The target is a MarR family transcriptional regulator from Alphaproteobacteria.

Target sequence: MTPSEQTTRAWTSLLSVGQALLGDIEAELQTHGLPKLSWYDALFEIEKAGADGIRPYELKERLLLPQYGTSRLLDRIAKAGLVTREDVIGDGRGQIIRLTPKGIETRKEMWPIYAEMLIKSVQQKLSQPELDELVRLLGKLASTNKLRSSIP

Starting nanobody, numbered sequentially along the chain: QVQLVESGGGLVQAGGSLRLSCAASGATSRLNSVTWFRQAPGKEREFVAAVALRRGFTTYLPSVKGRFTISRDNAKNTVYLQMSSLKPEDTAVYYCGGSNDWFATEPEDIDYWGQGTQVTVSS

The two are predicted to dock like this:
Amino acid sequence: MTPSEQTTRAWTSLLSVGQALLGDIEAELQTHGLPKLSWYDALFEIEKAGADGIRPYELKERLLLPQYGTSRLLDRIAKAGLVTREDVIGDGRGQIIRLTPKGIETRKEMWPIYAEMLIKSVQQKLSQPELDELVRLLGKLASTNKLRSSIP
Amino acid sequence: QVQLVESGGGLVQAGGSLRLSCAASGATSRLNSVTWFRQAPGKEREFVAAVALRRGFTTYLPSVKGRFTISRDNAKNTVYLQMSSLKPEDTAVYYCGGSNDWFATEPEDIDYWGQGTQVTVSS
């Protein structure tokens, strides 16, 4: 049994448009000397955790973008000075991750660029009813509540 | 393409100082970060220091923090590593690496490598 032509066309459209939009946004960030979107995703989730911080395990569950190496991503973010890792008193095994001032500033500098690209590439091309319908349709394809966004 | 050329290595007594230079040429508008690595005989390349060329962020290997300073001169397309209070364990071939990414601390993230310059610190 083979998928319908409409099924395959829907799939290839989702994939190609998604990859093209990510590429455009990351190219614009690179032009400004700013990190990739996977860094934005991590920084914002850590920011939302606030002063209590977040464990790497919790962070991995909250990321919008797929992460094959969350530990490696965190190592790079920490080496760039955007987060700290602190041992938990009494546990000895887990770390708590918090943003540094540079991490907060970097996340804040990335948002205007990211937001303008979303406006230009999505918001200006679809009416409000079309956006609502798109979100509804994508929700049917999601295996869980993965449409929940970490964007402000 | 970007070409990177290191210079300034040499022999120095413990406690001494050296300044390494990494001069970039070619398509330097694509170069967003520069990272110094070092490699002692029989060891893997070790991260030493990095600078984000557009924003000026720096980071250092903990064992060299306070002794080494990375800096940039964008007008000359050159990055410097000022090394002070040198110790025999700092002996290595020092490489500069350039990346199109905003910041890079791992060898696999480097897009352009220099040839290396020898630093030898005697007791």

All structures and effects on binding below are a model's informed guesses, not measurements.

## Trial 1: F57W and D109E

The binder's F57, in CDR2, only grazed target L82 and T106, while its D109, in CDR3, formed a salt bridge with target R76. With F57W and D109E together, predicted binding improved, and this design became the current lead.

W57 lay against target K102 and E105, and binder E109 kept the bridge while also packing against R76. Binder R54 gained a hydrogen bond to the target's T31 backbone. Both larger side chains may have helped, but this trial could not separate them.

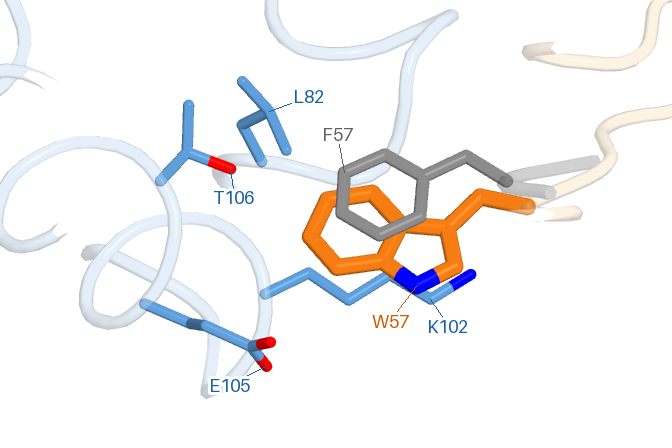
F57W near target L82, K102, E105 and T106, with the old side chain gray, the new one orange and target residues blue. Throughout, dashed lines are the polar contacts of just the one model drawn; the discussion ignores those that don't recur across predictions.

## Trial 2: E106H

Binder E106, in CDR3, formed a salt bridge with K79 on a target helix. Through E106H, the computed affinity fell sharply. The model could not place the binder reliably, perhaps because a largely neutral histidine could not replace the charge pairing.

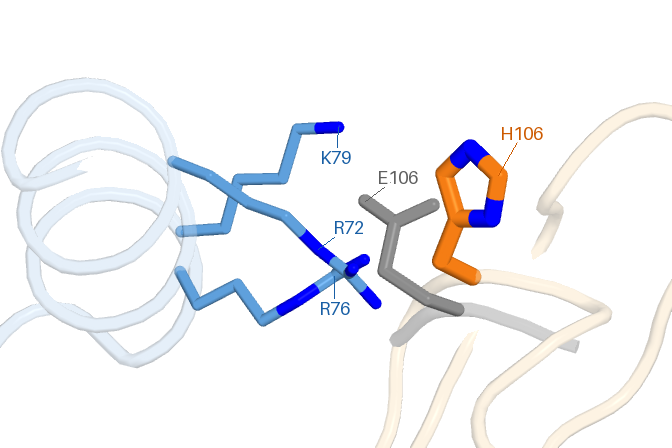
E106H with target R72, R76 and K79.

## Trial 3: E109D

Binder E109 both packed against target R76 and paired with its charge. The E109D mutant, which restored the original residue but kept W57, looked like a step backward in the prediction.

The salt bridge survived, but the packing disappeared. Glutamate's extra methylene probably let it lie along the arginine, which suggests that D109E had contributed in the first trial.

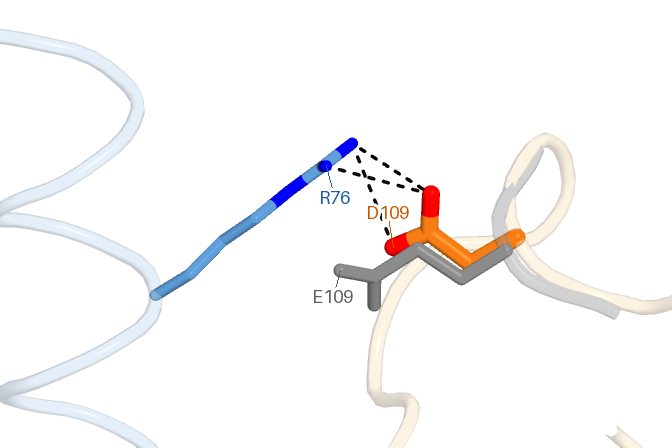
E109D with target R76.

## Trial 4: N100G

Binder N100, in CDR3, made only light contact with target Q30. N100G yielded a binder predicted to grip far less firmly than the current lead.

No dependable binding arrangement emerged, a result that so small a contact did not explain. Glycine allows much more backbone freedom and may have loosened the loop.

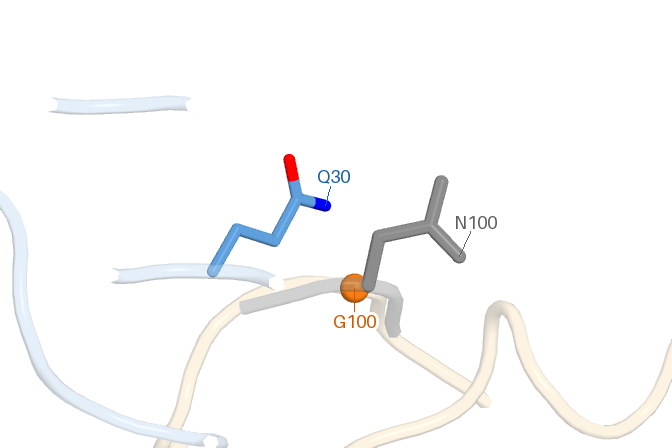
N100G with target Q30.

## Trial 5: E106L

E106L put leucine in place of the binder glutamate that paired with target K79. Predicted binding suffered badly, and the binder's placement became uncertain. A hydrophobic side chain could offer the lysine neither an opposite charge nor a hydrogen bond, which may explain the loss.

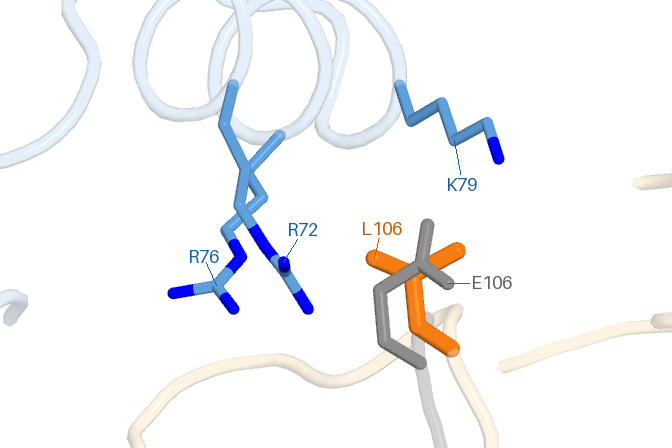
E106L with target R72, R76 and K79.

## Trial 6: E106R

E106R reversed the charge of the same binder residue opposite target K79. The modelled affinity dropped steeply, and no convincing complex formed. Arginine was probably repelled by a patch that already carried the positive charges of target R72, R76 and K79.

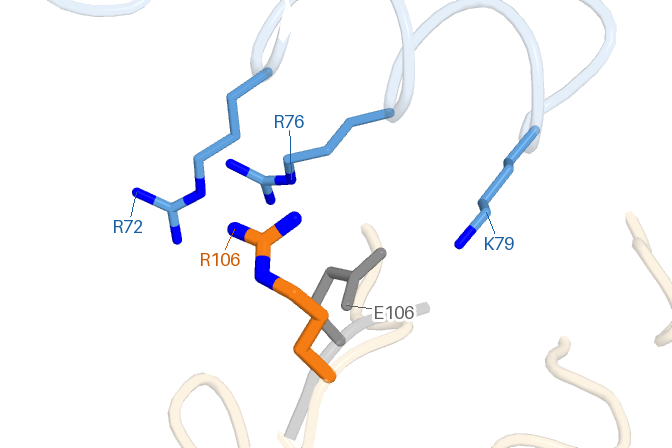
E106R with target R72, R76 and K79.

## Trial 7: F103I

Binder F103, in CDR3, rested on A80 in a target helix. The F103I mutant looked like a large improvement in the prediction and became the current lead.

I103 still touched A80. In addition, binder W57 gained a hydrogen bond to that residue's backbone and binder T59 packed against it, although R54 lost its bond to target T31. The smaller side chain may have let CDR2 settle more closely around the alanine.

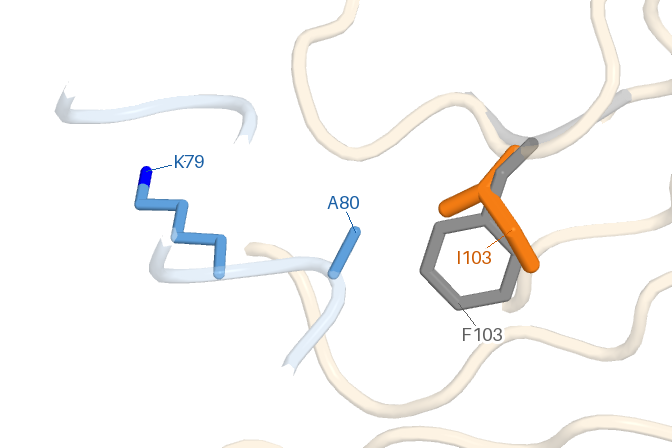
F103I with target K79 and A80.

## Trial 8: E106H with I103 present

In the current lead, binder E106 bridged to target K79 and also lay against R76. E106H now yielded a binder expected to grip about as firmly, and the change was not kept.

H106 hydrogen-bonded to target D75 and packed against R76 and K79, plausibly compensating for the lost bridge. Only F103I distinguished this design from that of trial 2, so the cost of histidine appeared to depend on the rest of the loop.

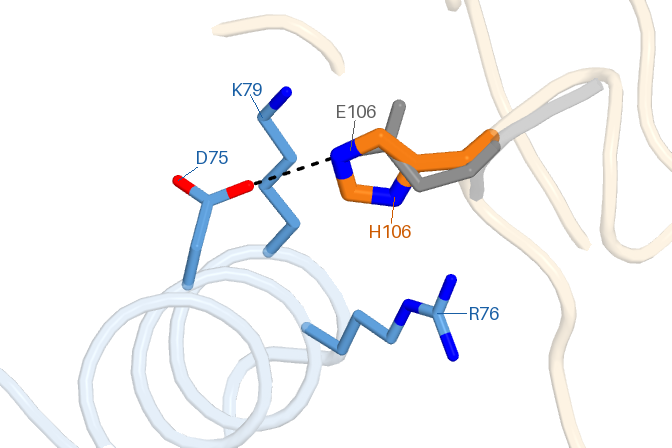
E106H with target D75, R76 and K79.

## Trial 9: W102I

Binder W102, in CDR3, covered a largely nonpolar target patch made of loop residues G33, L34, P35 and L82 and helical W39. With W102I, predicted binding suffered.

I102 no longer reached G33 or L82. Binder W57 picked up contacts with target L82 and T106, but W57, T59 and I103 all lost their hold on A80. Isoleucine was probably too small for the patch, allowing its neighbours to shift.

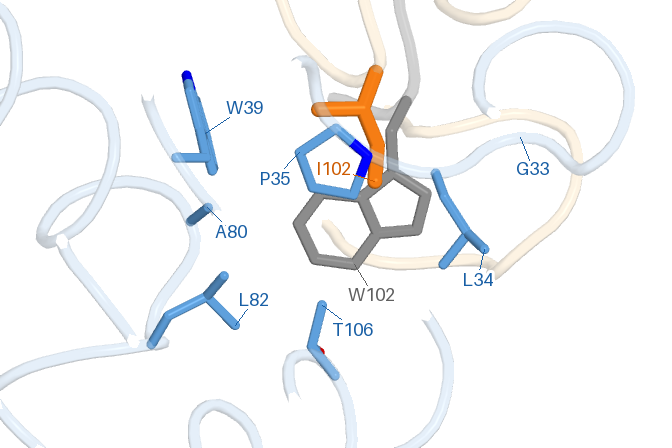
W102I with target G33, L34, P35, W39, A80, L82 and T106.

## Trial 10: E106R with I103 present

E106R was tried again, now replacing a binder glutamate that touched both R76 and K79 on the target. The computed affinity fell sharply, and the model found no trustworthy placement. Unlike histidine, arginine fared badly in both backgrounds, consistent with charge repulsion.

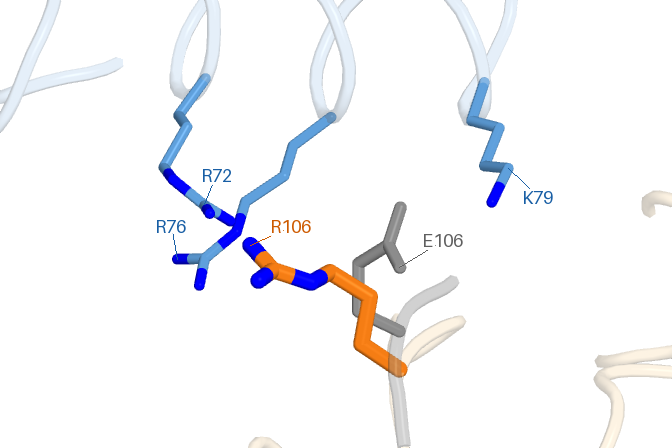
E106R with target R72, R76 and K79.

## Trial 11: N100D and D101E

In the current lead's CDR3, N100 made a backbone hydrogen bond with target Q30, and D101 formed a salt bridge with target K36. The N100D and D101E double mutant looked like a step backward in the model.

D100 merely brushed Q30, while E101 kept the bridge and added packing against K36. Binder W102 gained a hydrogen bond to the target's G33 backbone, and binder E108 gained a bridge to target R72. Losing the Q30 bond may have outweighed these gains, but neither change was tested alone.

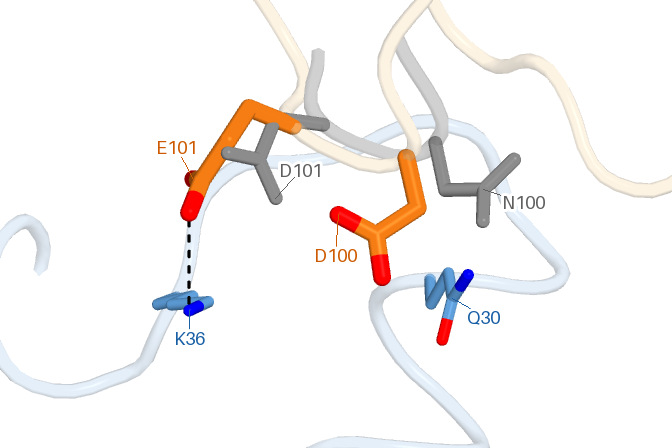
N100D and D101E with target Q30 and K36.

## Trial 12: T59D

Binder T59, in CDR2, hydrogen-bonded to the target's K79 backbone and packed against A80. T59D yielded a binder predicted to hold far less firmly, with no reliable docking arrangement. Aspartate lacks threonine's hydroxyl donor and methyl group, so it probably suited neither contact.

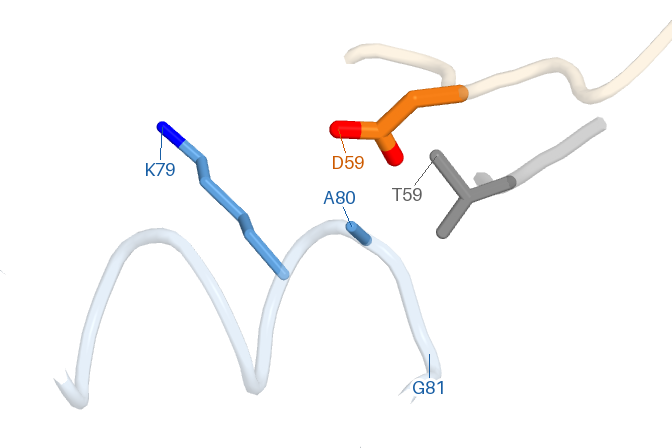
T59D with target K79, A80 and G81.

## Trial 13: T59K

T59K put a long, positive side chain at the same binder position, against target K79 and A80. Predicted binding suffered severely, and the complex was again uncertain. Since both charges fared badly, this site likely called for threonine's compact, neutral side chain.

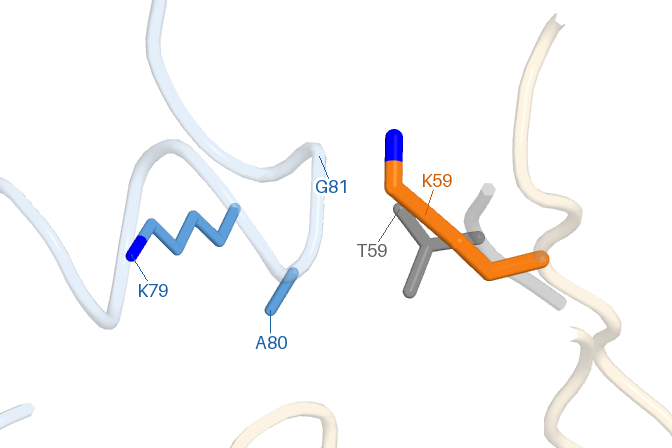
T59K with target K79, A80 and G81.

## Trial 14: W102Y

W102Y exchanged one aromatic residue for another where the binder covered target G33, L34, P35, W39 and L82. The computed affinity rose, and this design became the current lead.

Y102 gave up G33 but, unlike isoleucine, still reached L82, and the binder's contacts with A80 remained. Its ring may have filled the patch more comfortably than tryptophan's, though the contacts alone did not explain the gain.

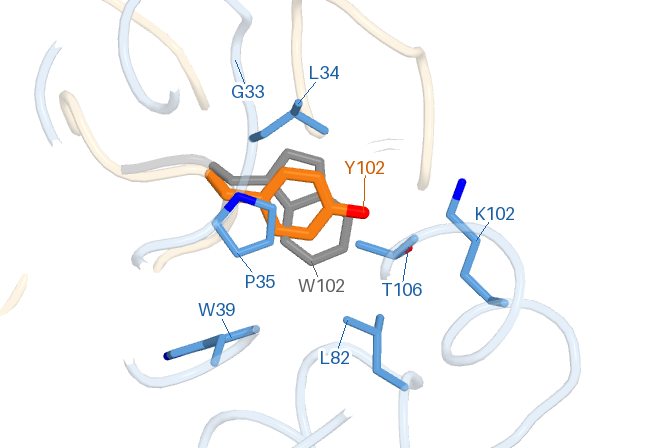
W102Y with target G33, L34, P35, W39, L82, K102 and T106.

## Trial 15: I103P

Binder I103 sat against target A80. The I103P mutant looked like a large step backward in the prediction, with no credible bound arrangement. Proline restricts the backbone and removes its amide hydrogen, which may have distorted CDR3 beside Y102.

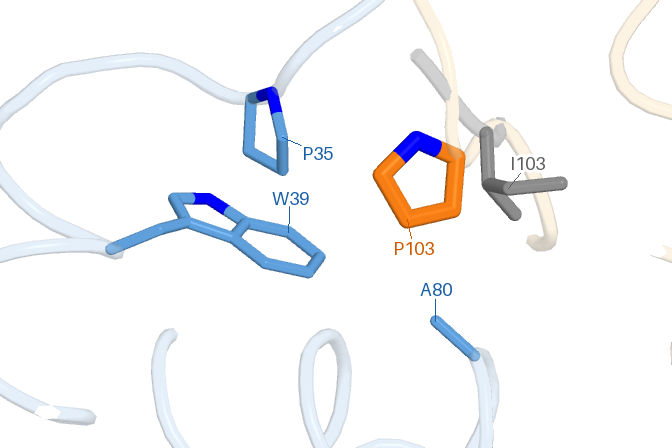
I103P with target P35, W39 and A80.

## The final design and the target's preferences

The best design came from trial 14 and carried F57W, W102Y, F103I and D109E. It was predicted to bind far better than the starting nanobody, through a confidently modelled interface.

Final sequence: QVQLVESGGGLVQAGGSLRLSCAASGATSRLNSVTWFRQAPGKEREFVAAVALRRGWTTYLPSVKGRFTISRDNAKNTVYLQMSSLKPEDTAVYYCGGSNDYIATEPEEIDYWGQGTQVTVSS

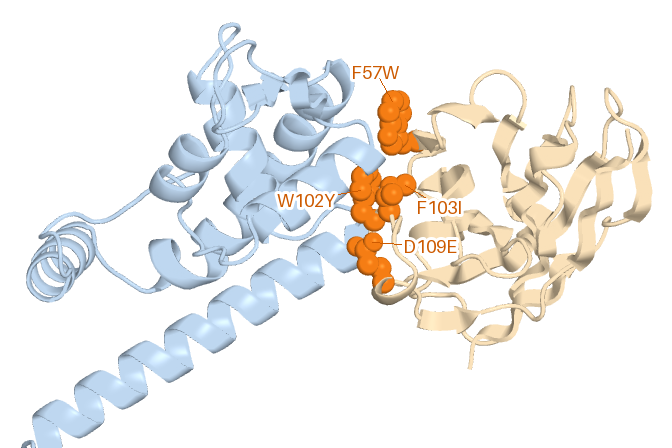
The final complex, with the target pale blue, the binder pale orange and side chains that differ from the start as orange spheres.

The predictions favored a nonpolar core in CDR3: an aromatic residue at binder position 102, preferably tyrosine, over target L34, P35, W39 and L82, and isoleucine at 103 against A80. In CDR2, they favored keeping T59 bonded to the target's K79 backbone. W57 bonded to the A80 backbone, although its own benefit was never isolated.

Around this core, acidic binder residues met the target's basic ones: D101 with K36, E106 with K79, E108 with R72 and R76, and E109 with R76, where glutamate did better than aspartate. Binder N32 and N100 hydrogen-bonded to target Q30, and binder R55 paired with the target's own E109.

The predictions disfavored either charge at binder position 59, glycine at 100, isoleucine at 102, proline at 103, and leucine or arginine at 106. Histidine at 106 was tolerated only once I103 was present.